# Fitting a minibinder to dihydroxyacetone kinase

How can a small protein cover a surface that is both oily and charged? This site on the C-terminal domain of a Bacillota dihydroxyacetone kinase mixes phenylalanines and methionines, which favor burial, with lysines and an arginine, which need water or polar partners.

Target sequence: MQLTANDFVRLFQAWTEIINNNKDYLIKLDAIAGDGDLGLALTDGFNAVMASLEKAETDDIGMLFFQAGKTMSVYAPSSLGTLIAFGLMDAGKSMKGNKVISGCDLSVLLEEFESAIMKRGKAKPGEKTFLDGFDPAVCVLKAATSEDEIPAALRSAAMEAHHGAMSTVGMLAKYGRIAVRGEDSRQILDPGAVVASLMITALAETFAH

Starting binder, 67 residues: MEETLEELKALVRKYYKENGGSFEKAEDDFQKRFPNVPEADVYEVVFLVDGGDFTEEHFLRVKKLAQ

The predicted pose of the binder on its target:
């Protein structure tokens, strides 16, 4: 598997589509304990990213991701939108100068994205956040050591991301407005983790062929 | 901001070199020097200067933000 900037434009399009298709669901989930703005903020952000990338004339994967992250930071200024924005910018820094990457390099890209979110959000997997839907996918992809394993690893990553997001039911919230609920937060599905699962699902649908 | 385009690029390159080629640390130094520039714009300055992609258009925008 060899991935170019155009392949990642297709990924950003898939992310935009899956977030738009789930906008009302994310608004509903976020409204339980949050502001109810998550679905709106992320759709506005990804729609702006697509408009920006459609005008972009770069074959540098790092430049593409960095531009996407910068655009997200402007158009999706929610807590999670900001975390995703800086994740995209850091992923961009890691891929700068690369015109082609392998399927095995996807784990490096996702790991840089995740590390930025952990650092800025000051959270770890298991703490009822985006990371609980995202980190299972990173682990699966890191375990794939050959290009032949990548399509199956992507499909497995999507299943584990979904499982990770669903497992946030039962977790005590430590961060955000939901944390004010204390033990009652255990009953709530984390909307950030659902966003992560949707993003990994779209990643697998784009590249697991 | 009193720096010219080329002076700003040289300053960023200096921060990058002084920090052993760390974007994060160069960003921190830039942010301390220009505290009014939003963090995402600091990231952008350092990122684009490193690759030679920092244009006069980018400079004028950052100059305005730094005020």
């Amino acid at each position: 598997m060899q991935l170019t900037a155009n392949d990642f434009v297709r990924l950003f399009q898939a992310w935009t589509e899956i977030i738009n298709n789930n906008k009302d669901y994310l608004i509903k989930l976020d409204a339980i304990a949050g502001d109810g703005d998550l679905g709106l903020a992320l759709t506005d952000g990804f729609n702006a990213v697509m408009a920006s990338l459609e005008k972009a004339e770069t074959d540098d994967i790092g430049m593409l991701f960095f531009q996407a992250g910068k655009t997200m930071s402007v158009y999706a200024p929610s807590s999670l939108g900001t975390l995703i924005a800086f994740g995209l910018m850091d992923a961009g820094k890691s891929m700068k100068g690369n015109k082609v990457i392998s399927g095995c390099d996807l784990s490096v890209l996702l790991e840089e994205f995740e590390s930025a979110i952990m650092k800025r959000g000051k959270a770890k997997p298991g703490e009822k956040t985006f990371l609980d839907g995202f980190d299972p996918a990173v682990c699966v992809l890191k375990a794939a050591t050959s290009e032949d394993e990548i399509p199956a690893a992507l499909r497995s990553a999507a299943m584990e991301a979904h499982h990770g997001a669903m497992s946030t039911v039962g977790m005590l919230a430590k961060y955000g407005r939901i944390a004010v609920r204390g033990e009652d937060s255990r009953q709530i599905l984390d909307p950030g983790a659902v966003v992560a699962s949707l993003m990994i699902t779209a990643l697998a649908e784009t590249f697991a062929h | 901001m009193e720096e010219t385009l080329e002076e700003l690029k040289a300053l960023v390159r200096k921060y990058y070199k002084e920090n052993g080629g760390s974007f994060e640390k160069a960003e921190d130094d830039f942010q301390k020097r220009f505290p009014n520039v939003p963090e995402a714009d600091v990231y952008e300055v350092v990122f684009l200067v490193d690759g030679g992609d920092f244009t006069e258009e980018h400079f004028l925008r950052v100059k305005k933000l730094a005020q």

All structures and binding effects here come from computation rather than experiment.

The binder's third helix lays Tyr43, Phe47 and Leu48 across the target's Met63, Phe66, Phe86 and Met89. Acidic side chains on its second and third helices form salt bridges, or pairs of opposite charges, with target Lys70, Lys93, Lys96, Lys119 and Arg120.

Each round mutates the reference, meaning the best binder so far, and is judged against it. The starting design is the first reference.

## Round 1: Tyrosine in place of Glu24, histidine in place of Tyr43

Problem: What follows from adding one ring and shrinking another?

Solution: Predicted affinity decreases sharply. In the reference, Glu24 pairs with target Lys119, while Tyr43 nestles among target Phe66, Phe86, Met89 and Lys93. The variant cannot be placed reliably, perhaps because a salt bridge and central packing suffer together.

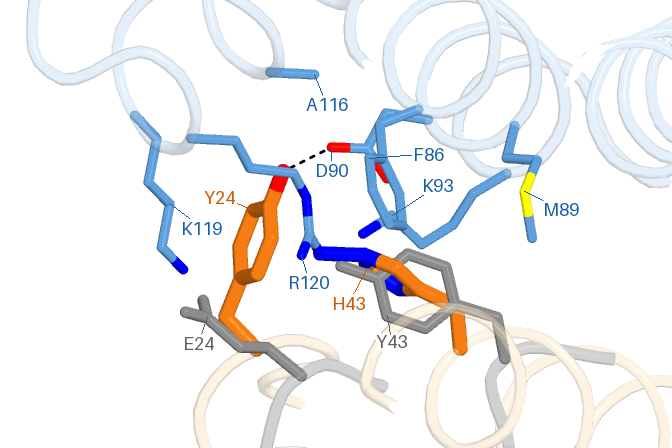
Histidine in place of Tyr43 and tyrosine in place of Glu24, with old side chains gray, new ones orange, and target residues including Phe86, Met89 and Lys119 blue. The close-ups each come from a single predicted structure, whose polar contacts are dashed; the text goes by what most predictions agree on, which may be fewer bonds.

## Round 2: Leucine in place of Glu39, aspartate in place of Glu44

Problem: Does it help to make one acid nonpolar and shorten another?

Solution: This variant is expected to be a much weaker binder. Both glutamates do double duty, Glu39 touching target Phe86 and pairing with Arg120, and Glu44 touching target Phe66 and pairing with Lys70. No dependable complex emerges to show what their replacements do.

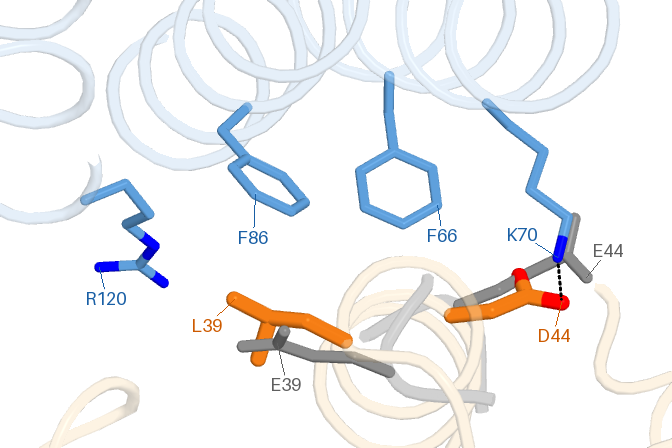
Aspartate in place of Glu44 and leucine in place of Glu39, with target Phe66, Lys70, Phe86 and Arg120.

## Round 3: Aspartate in place of both Glu27 and Glu39

Problem: Does length matter when charge is preserved?

Solution: Computed binding goes down. Residue 27 switches its salt bridge from target Lys93 to Arg120, while residue 39 loses Arg120 and only grazes target Phe86. Binder Tyr43 gains hydrogen bonds to target Met89 and Asp90, but a hydrogen bond and a salt bridge to target Lys96 disappear. Shorter acids seem to shift the wider interface.

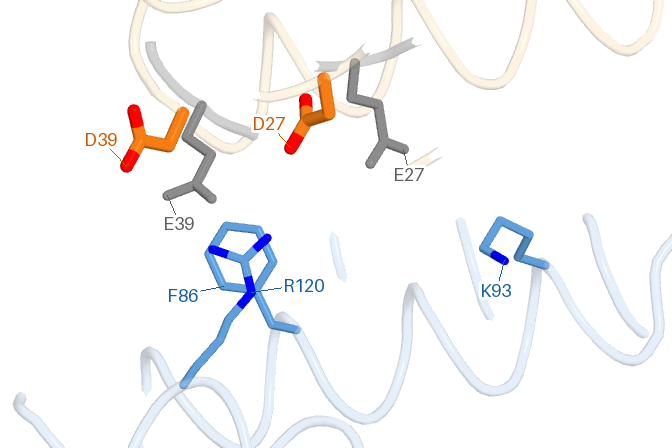
Aspartate in place of Glu39 and Glu27, with target Phe86, Lys93 and Arg120.

## Round 4: Methionine in place of Glu39, tryptophan in place of Phe47

Problem: How does extra nonpolar bulk fare?

Solution: The pair is computed to be highly unfavorable, leaving the binder's placement uncertain. Phe47 ordinarily fits among target Met63, Phe66, Gly92, Lys93 and Lys96, where tryptophan may be too large. Methionine also cannot keep Glu39's salt bridge to target Arg120.

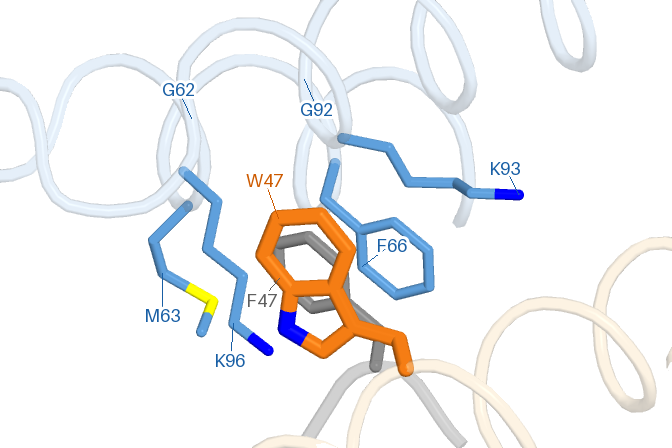
Tryptophan in place of Phe47, with target Met63, Phe66, Lys93 and Lys96.

## Round 5: Tyrosine in place of Glu39, aspartate in place of Phe47

Problem: What if an acid becomes aromatic and an aromatic becomes acidic?

Solution: Computed binding drops steeply, and no trustworthy arrangement is found. Aspartate would bring charge against target Met63 and Phe66, probably at a cost in lost hydration, while tyrosine offers no charge to target Arg120.

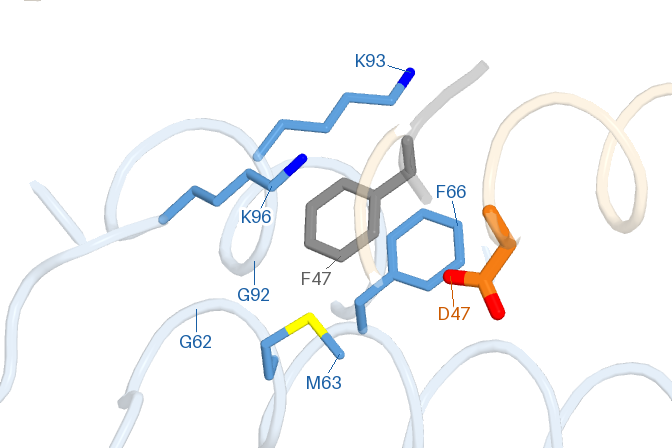
Aspartate in place of Phe47, overlaid on the reference's pose, with target Met63, Phe66 and Lys96.

## Round 6: Aspartate in place of Glu44, tryptophan in place of Phe47

Problem: How do these two mutations behave with Glu39 intact?

Solution: Predicted affinity decreases greatly. The binder has no convincing position, although both mutations preserve chemical class. Reduced reach toward target Phe66 and Lys70, crowding around residue 47, or both could be responsible.

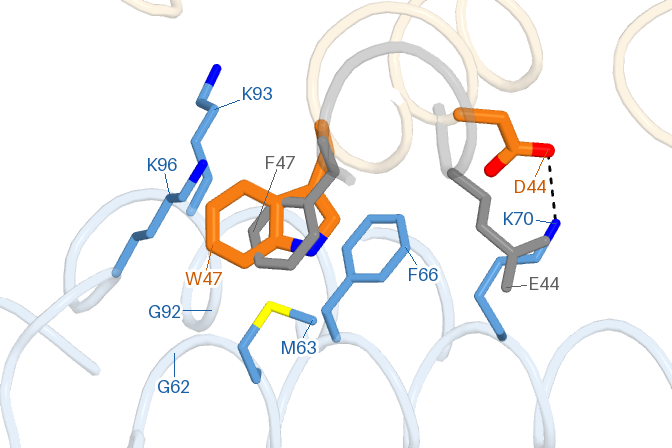
Tryptophan in place of Phe47 and aspartate in place of Glu44, with target Met63, Phe66 and Lys70.

## Round 7: Glutamate in place of Leu48, serine in place of Asp50

Problem: What comes of moving a negative charge two residues back?

Solution: A far weaker binder is expected. Leu48 normally rests on target Met63, and Asp50 pairs with target Lys96. The mutations plausibly disturb both contacts, but the modelled complex is too uncertain to tell.

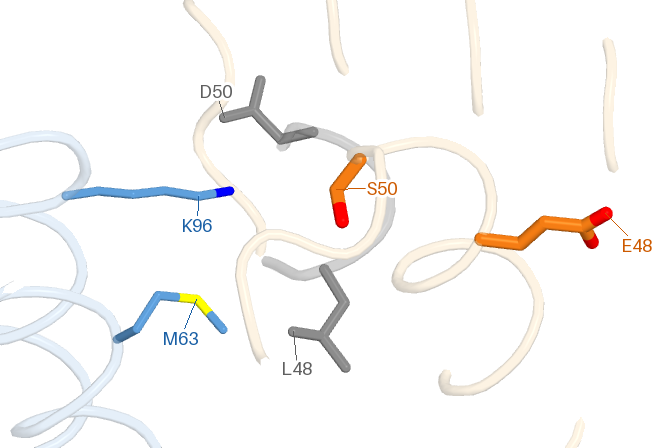
Serine in place of Asp50 and glutamate in place of Leu48, overlaid on the reference's pose, with target Met63 and Lys96.

## Round 8: Glutamine in place of Glu27, methionine in place of Tyr43

Problem: Can an amide stand in for an acid, and a flexible chain for a ring?

Solution: The combination is computed to be unfavorable. Residue 27's salt bridge to target Lys93 becomes a hydrogen bond. Met43 still meets target Phe66, Phe86 and Met89 but misses Lys93. A looser hold on that lysine may outweigh a new contact between binder Ala40 and target Met89.

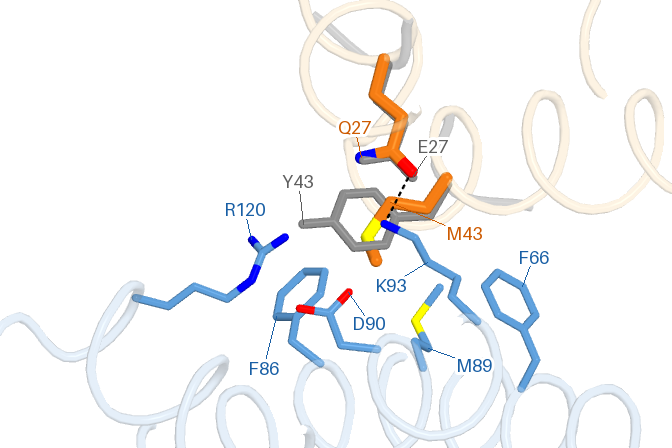
Methionine in place of Tyr43 and glutamine in place of Glu27, with target Phe66, Phe86, Met89 and Lys93.

## Round 9: Leucine in place of both Glu27 and Phe47

Problem: Does a branched, oily side chain suit these positions?

Solution: Computed binding goes down sharply, with no reliable docking. Leu27 cannot form a salt bridge with target Lys93, and Leu47 probably fills the space beside target Met63 and Phe66 less fully than a flat ring.

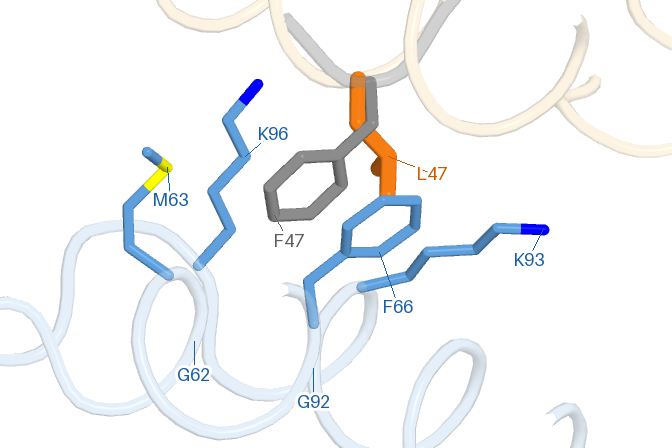
Leucine in place of Phe47, overlaid on the reference's pose, with target Met63, Phe66 and Lys93.

## Round 10: Tyrosine in place of Phe23, glutamate in place of Asp50

Problem: What do an added hydroxyl and a longer acid bring?

Solution: Predicted affinity increases, and this variant becomes the reference. Residue 23 still lies against target Lys93, and residue 50 still pairs with target Lys96, so the contacts alone do not explain the gain.

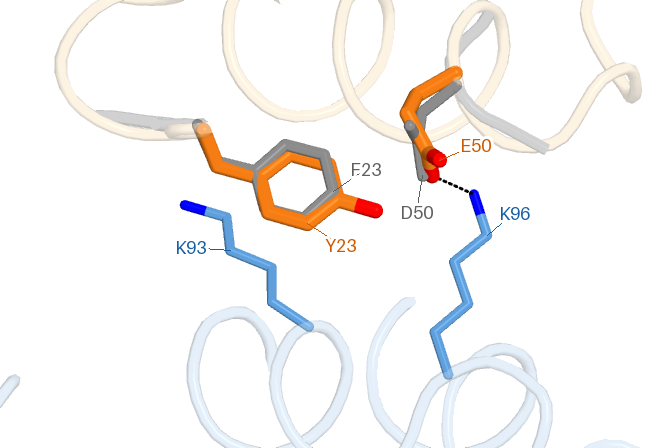
Tyrosine in place of Phe23 and glutamate in place of Asp50, with target Lys93 and Lys96.

## Round 11: Glutamine in place of Glu24, glutamate in place of Asp41

Problem: What if one acid is neutralized and another lengthened?

Solution: The result is expected to be a weaker binder. Glu41 keeps the salt bridge to target Lys70 and adds packing against it, whereas Gln24 trades a salt bridge to target Lys119 for a hydrogen bond. The missing charge is a possible cause.

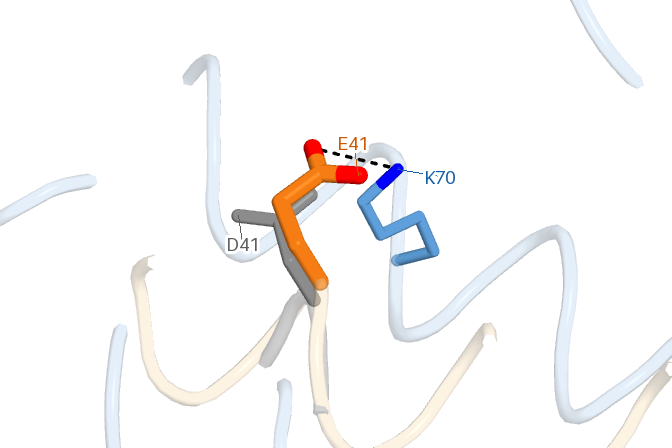
Glutamate in place of Asp41, with target Lys70.

## Round 12: Proline in place of Glu39, glutamine in place of Ala40

Problem: How does the third helix take a rigid residue and a larger neighbor?

Solution: These mutations are computed to be strongly unfavorable, and the binding geometry is unresolved. Proline removes the charge that pairs with target Arg120 and constrains the backbone. Glutamine may crowd the spot where Ala40 meets target Lys70.

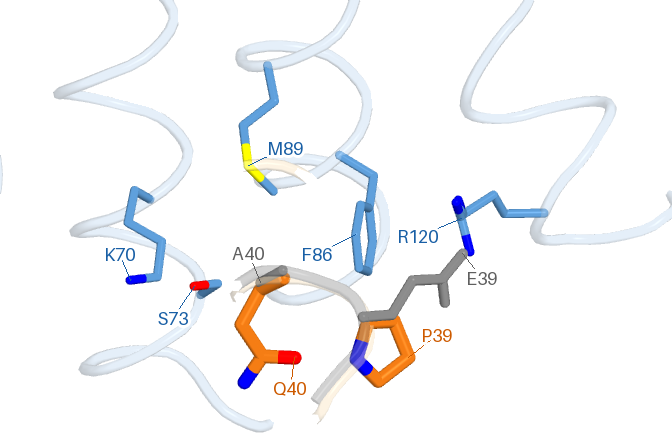
Glutamine in place of Ala40 and proline in place of Glu39, with target Lys70, Ser73, Phe86 and Arg120.

## Round 13: Glutamate in place of Asp41, tyrosine in place of Phe47

Problem: What happens when the longer acid accompanies a new ring hydroxyl?

Solution: Predicted affinity decreases steeply, despite added contacts. Glu41 again packs and pairs with target Lys70, binder Tyr43 hydrogen-bonds to target Arg120, and binder Leu48 gains contact with target Met63. Tyr47 keeps the ring's packing and hydrogen-bonds to the backbone of target Gly62 and Met63, but loses its own backbone bond to target Lys96. Burying a hydroxyl may cost more than its bonds repay, which would fit the milder loss in round 11.

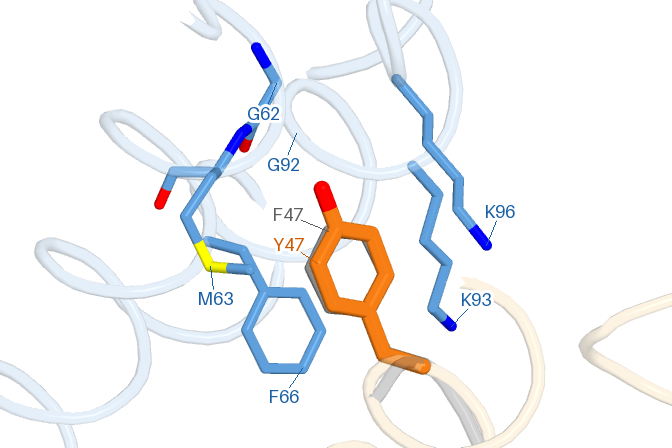
Tyrosine in place of Phe47, with target Gly62, Met63, Phe66 and Lys96.

## Round 14: Aspartate in place of both Gly20 and Glu24

Problem: What results from adding an acid to a loop and shortening one nearby?

Solution: Computed binding goes up, and both mutations enter the reference. Asp24 keeps the salt bridge to target Lys119 and adds one to Lys93, despite lying near the target's negative Asp90. That pairing may help, but residue 20 could also contribute, although it has no lasting target contact before or after.

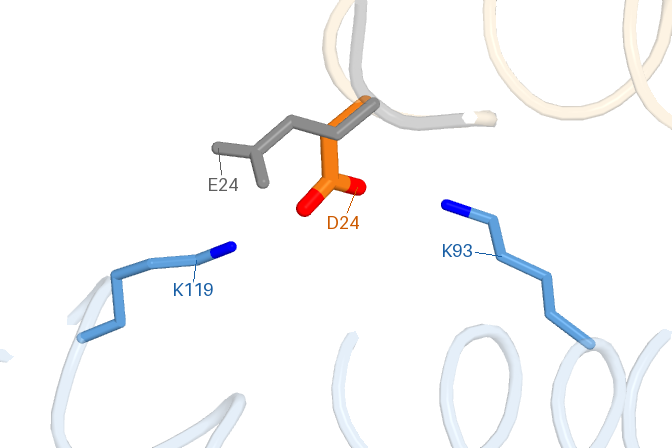
Aspartate in place of Glu24, with target Lys93 and Lys119.

## Round 15: Tyrosine in place of Glu27, phenylalanine in place of Asp53

Problem: Do aromatic rings serve better than these acids?

Solution: A much weaker binder is expected, with no credible placement. Tyrosine forfeits Glu27's salt bridge to target Lys93. Loop residue Asp53 only brushes target Met63 in the reference, and any packing that phenylalanine might add appears insufficient.

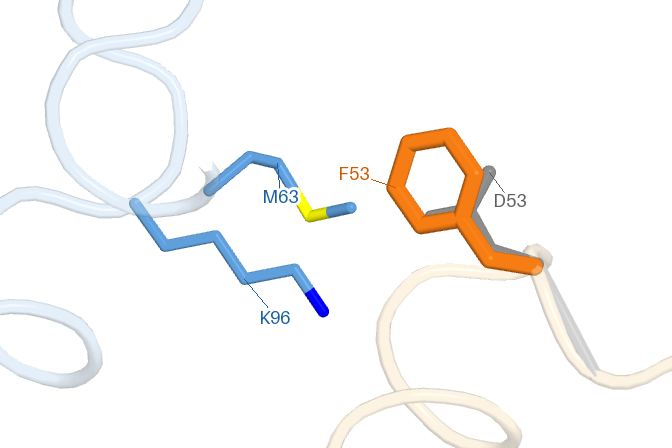
Phenylalanine in place of Asp53, overlaid on the reference's pose, with target Met63 and Lys96.

## Round 16: Leucine in place of Tyr16, lysine in place of Glu50

Problem: What follows from removing a ring and reversing a charge?

Solution: This variant is expected to be a stronger binder and becomes the reference. Residue 50 releases target Lys96, which now pairs with binder Asp53. Binder Asp24 loses its bridge to target Lys93, and binder Phe47 its backbone bond to Lys96. Neither Lys50 nor residue 16, old or new, steadily touches the target, so the benefit may be indirect.

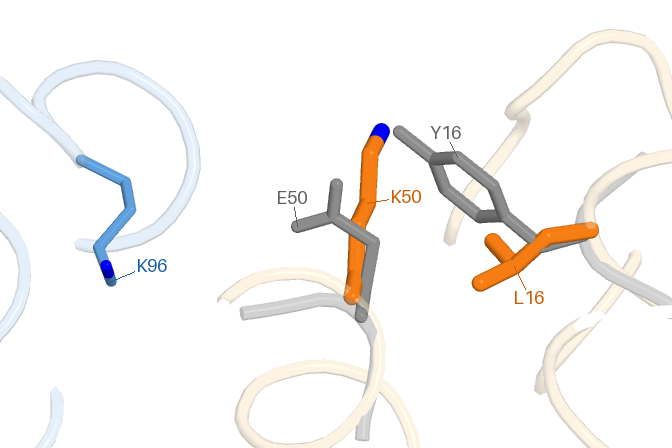
Lysine in place of Glu50 and leucine in place of Tyr16, with target Lys96.

## Round 17: Phenylalanine in place of Tyr23, leucine in place of Asp53

Problem: Does making both positions less polar pay?

Solution: Computed binding falls a long way. Residue 23 still touches target Lys93, and residue 53 target Met63, but the salt bridge to target Lys96 vanishes and binder Leu48 leaves Met63. These losses may outweigh binder Asp24's restored bridge to Lys93, and the missing hydroxyl could matter too.

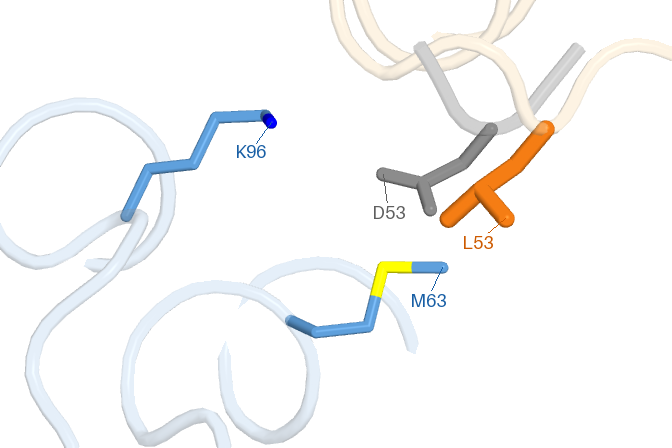
Leucine in place of Asp53, with target Met63 and Lys96.

## What the target wants

The best design is the reference from round 16, predicted to bind far more strongly than the start. It carries leucine in place of Tyr16, aspartate in place of Gly20 and Glu24, tyrosine in place of Phe23, and lysine in place of Asp50.

Final sequence: MEETLEELKALVRKYLKENDGSYDKAEDDFQKRFPNVPEADVYEVVFLVKGGDFTEEHFLRVKKLAQ

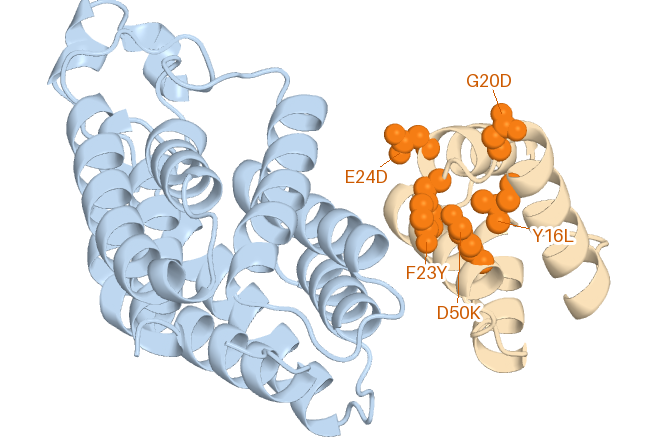
The final complex, with the target pale blue, the binder pale orange, and side chains that differ from the start as orange spheres.

The final interface is modelled with confidence, though it leaves binder Arg61 near the like charge of target Lys70. Because the mutations come in pairs, preferences at single positions remain inferences.

The predictions favor an aromatic center, with binder Tyr43 against target Phe66, Phe86 and Met89, and binder Phe47 against target Met63 and Phe66. The binder's Tyr23, small Ala40 and nonpolar Leu48 extend the packing to target Lys93, Lys70 and Met63, respectively.

Around this center they favor binder acids of suitable reach for the target's positive charges: Asp24 for Lys119, Glu27 for Lys93, Glu39 for Arg120, Asp41 and Glu44 for Lys70, and Asp53 for Lys96. Position 50 need not be acidic when Asp53 takes that role.

They argue against replacing Tyr43 or Phe47, even with close relatives, against shortening Glu27, Glu39 or Glu44, against charging position 48, and against trading the final design's paired acids for neutral or oily side chains.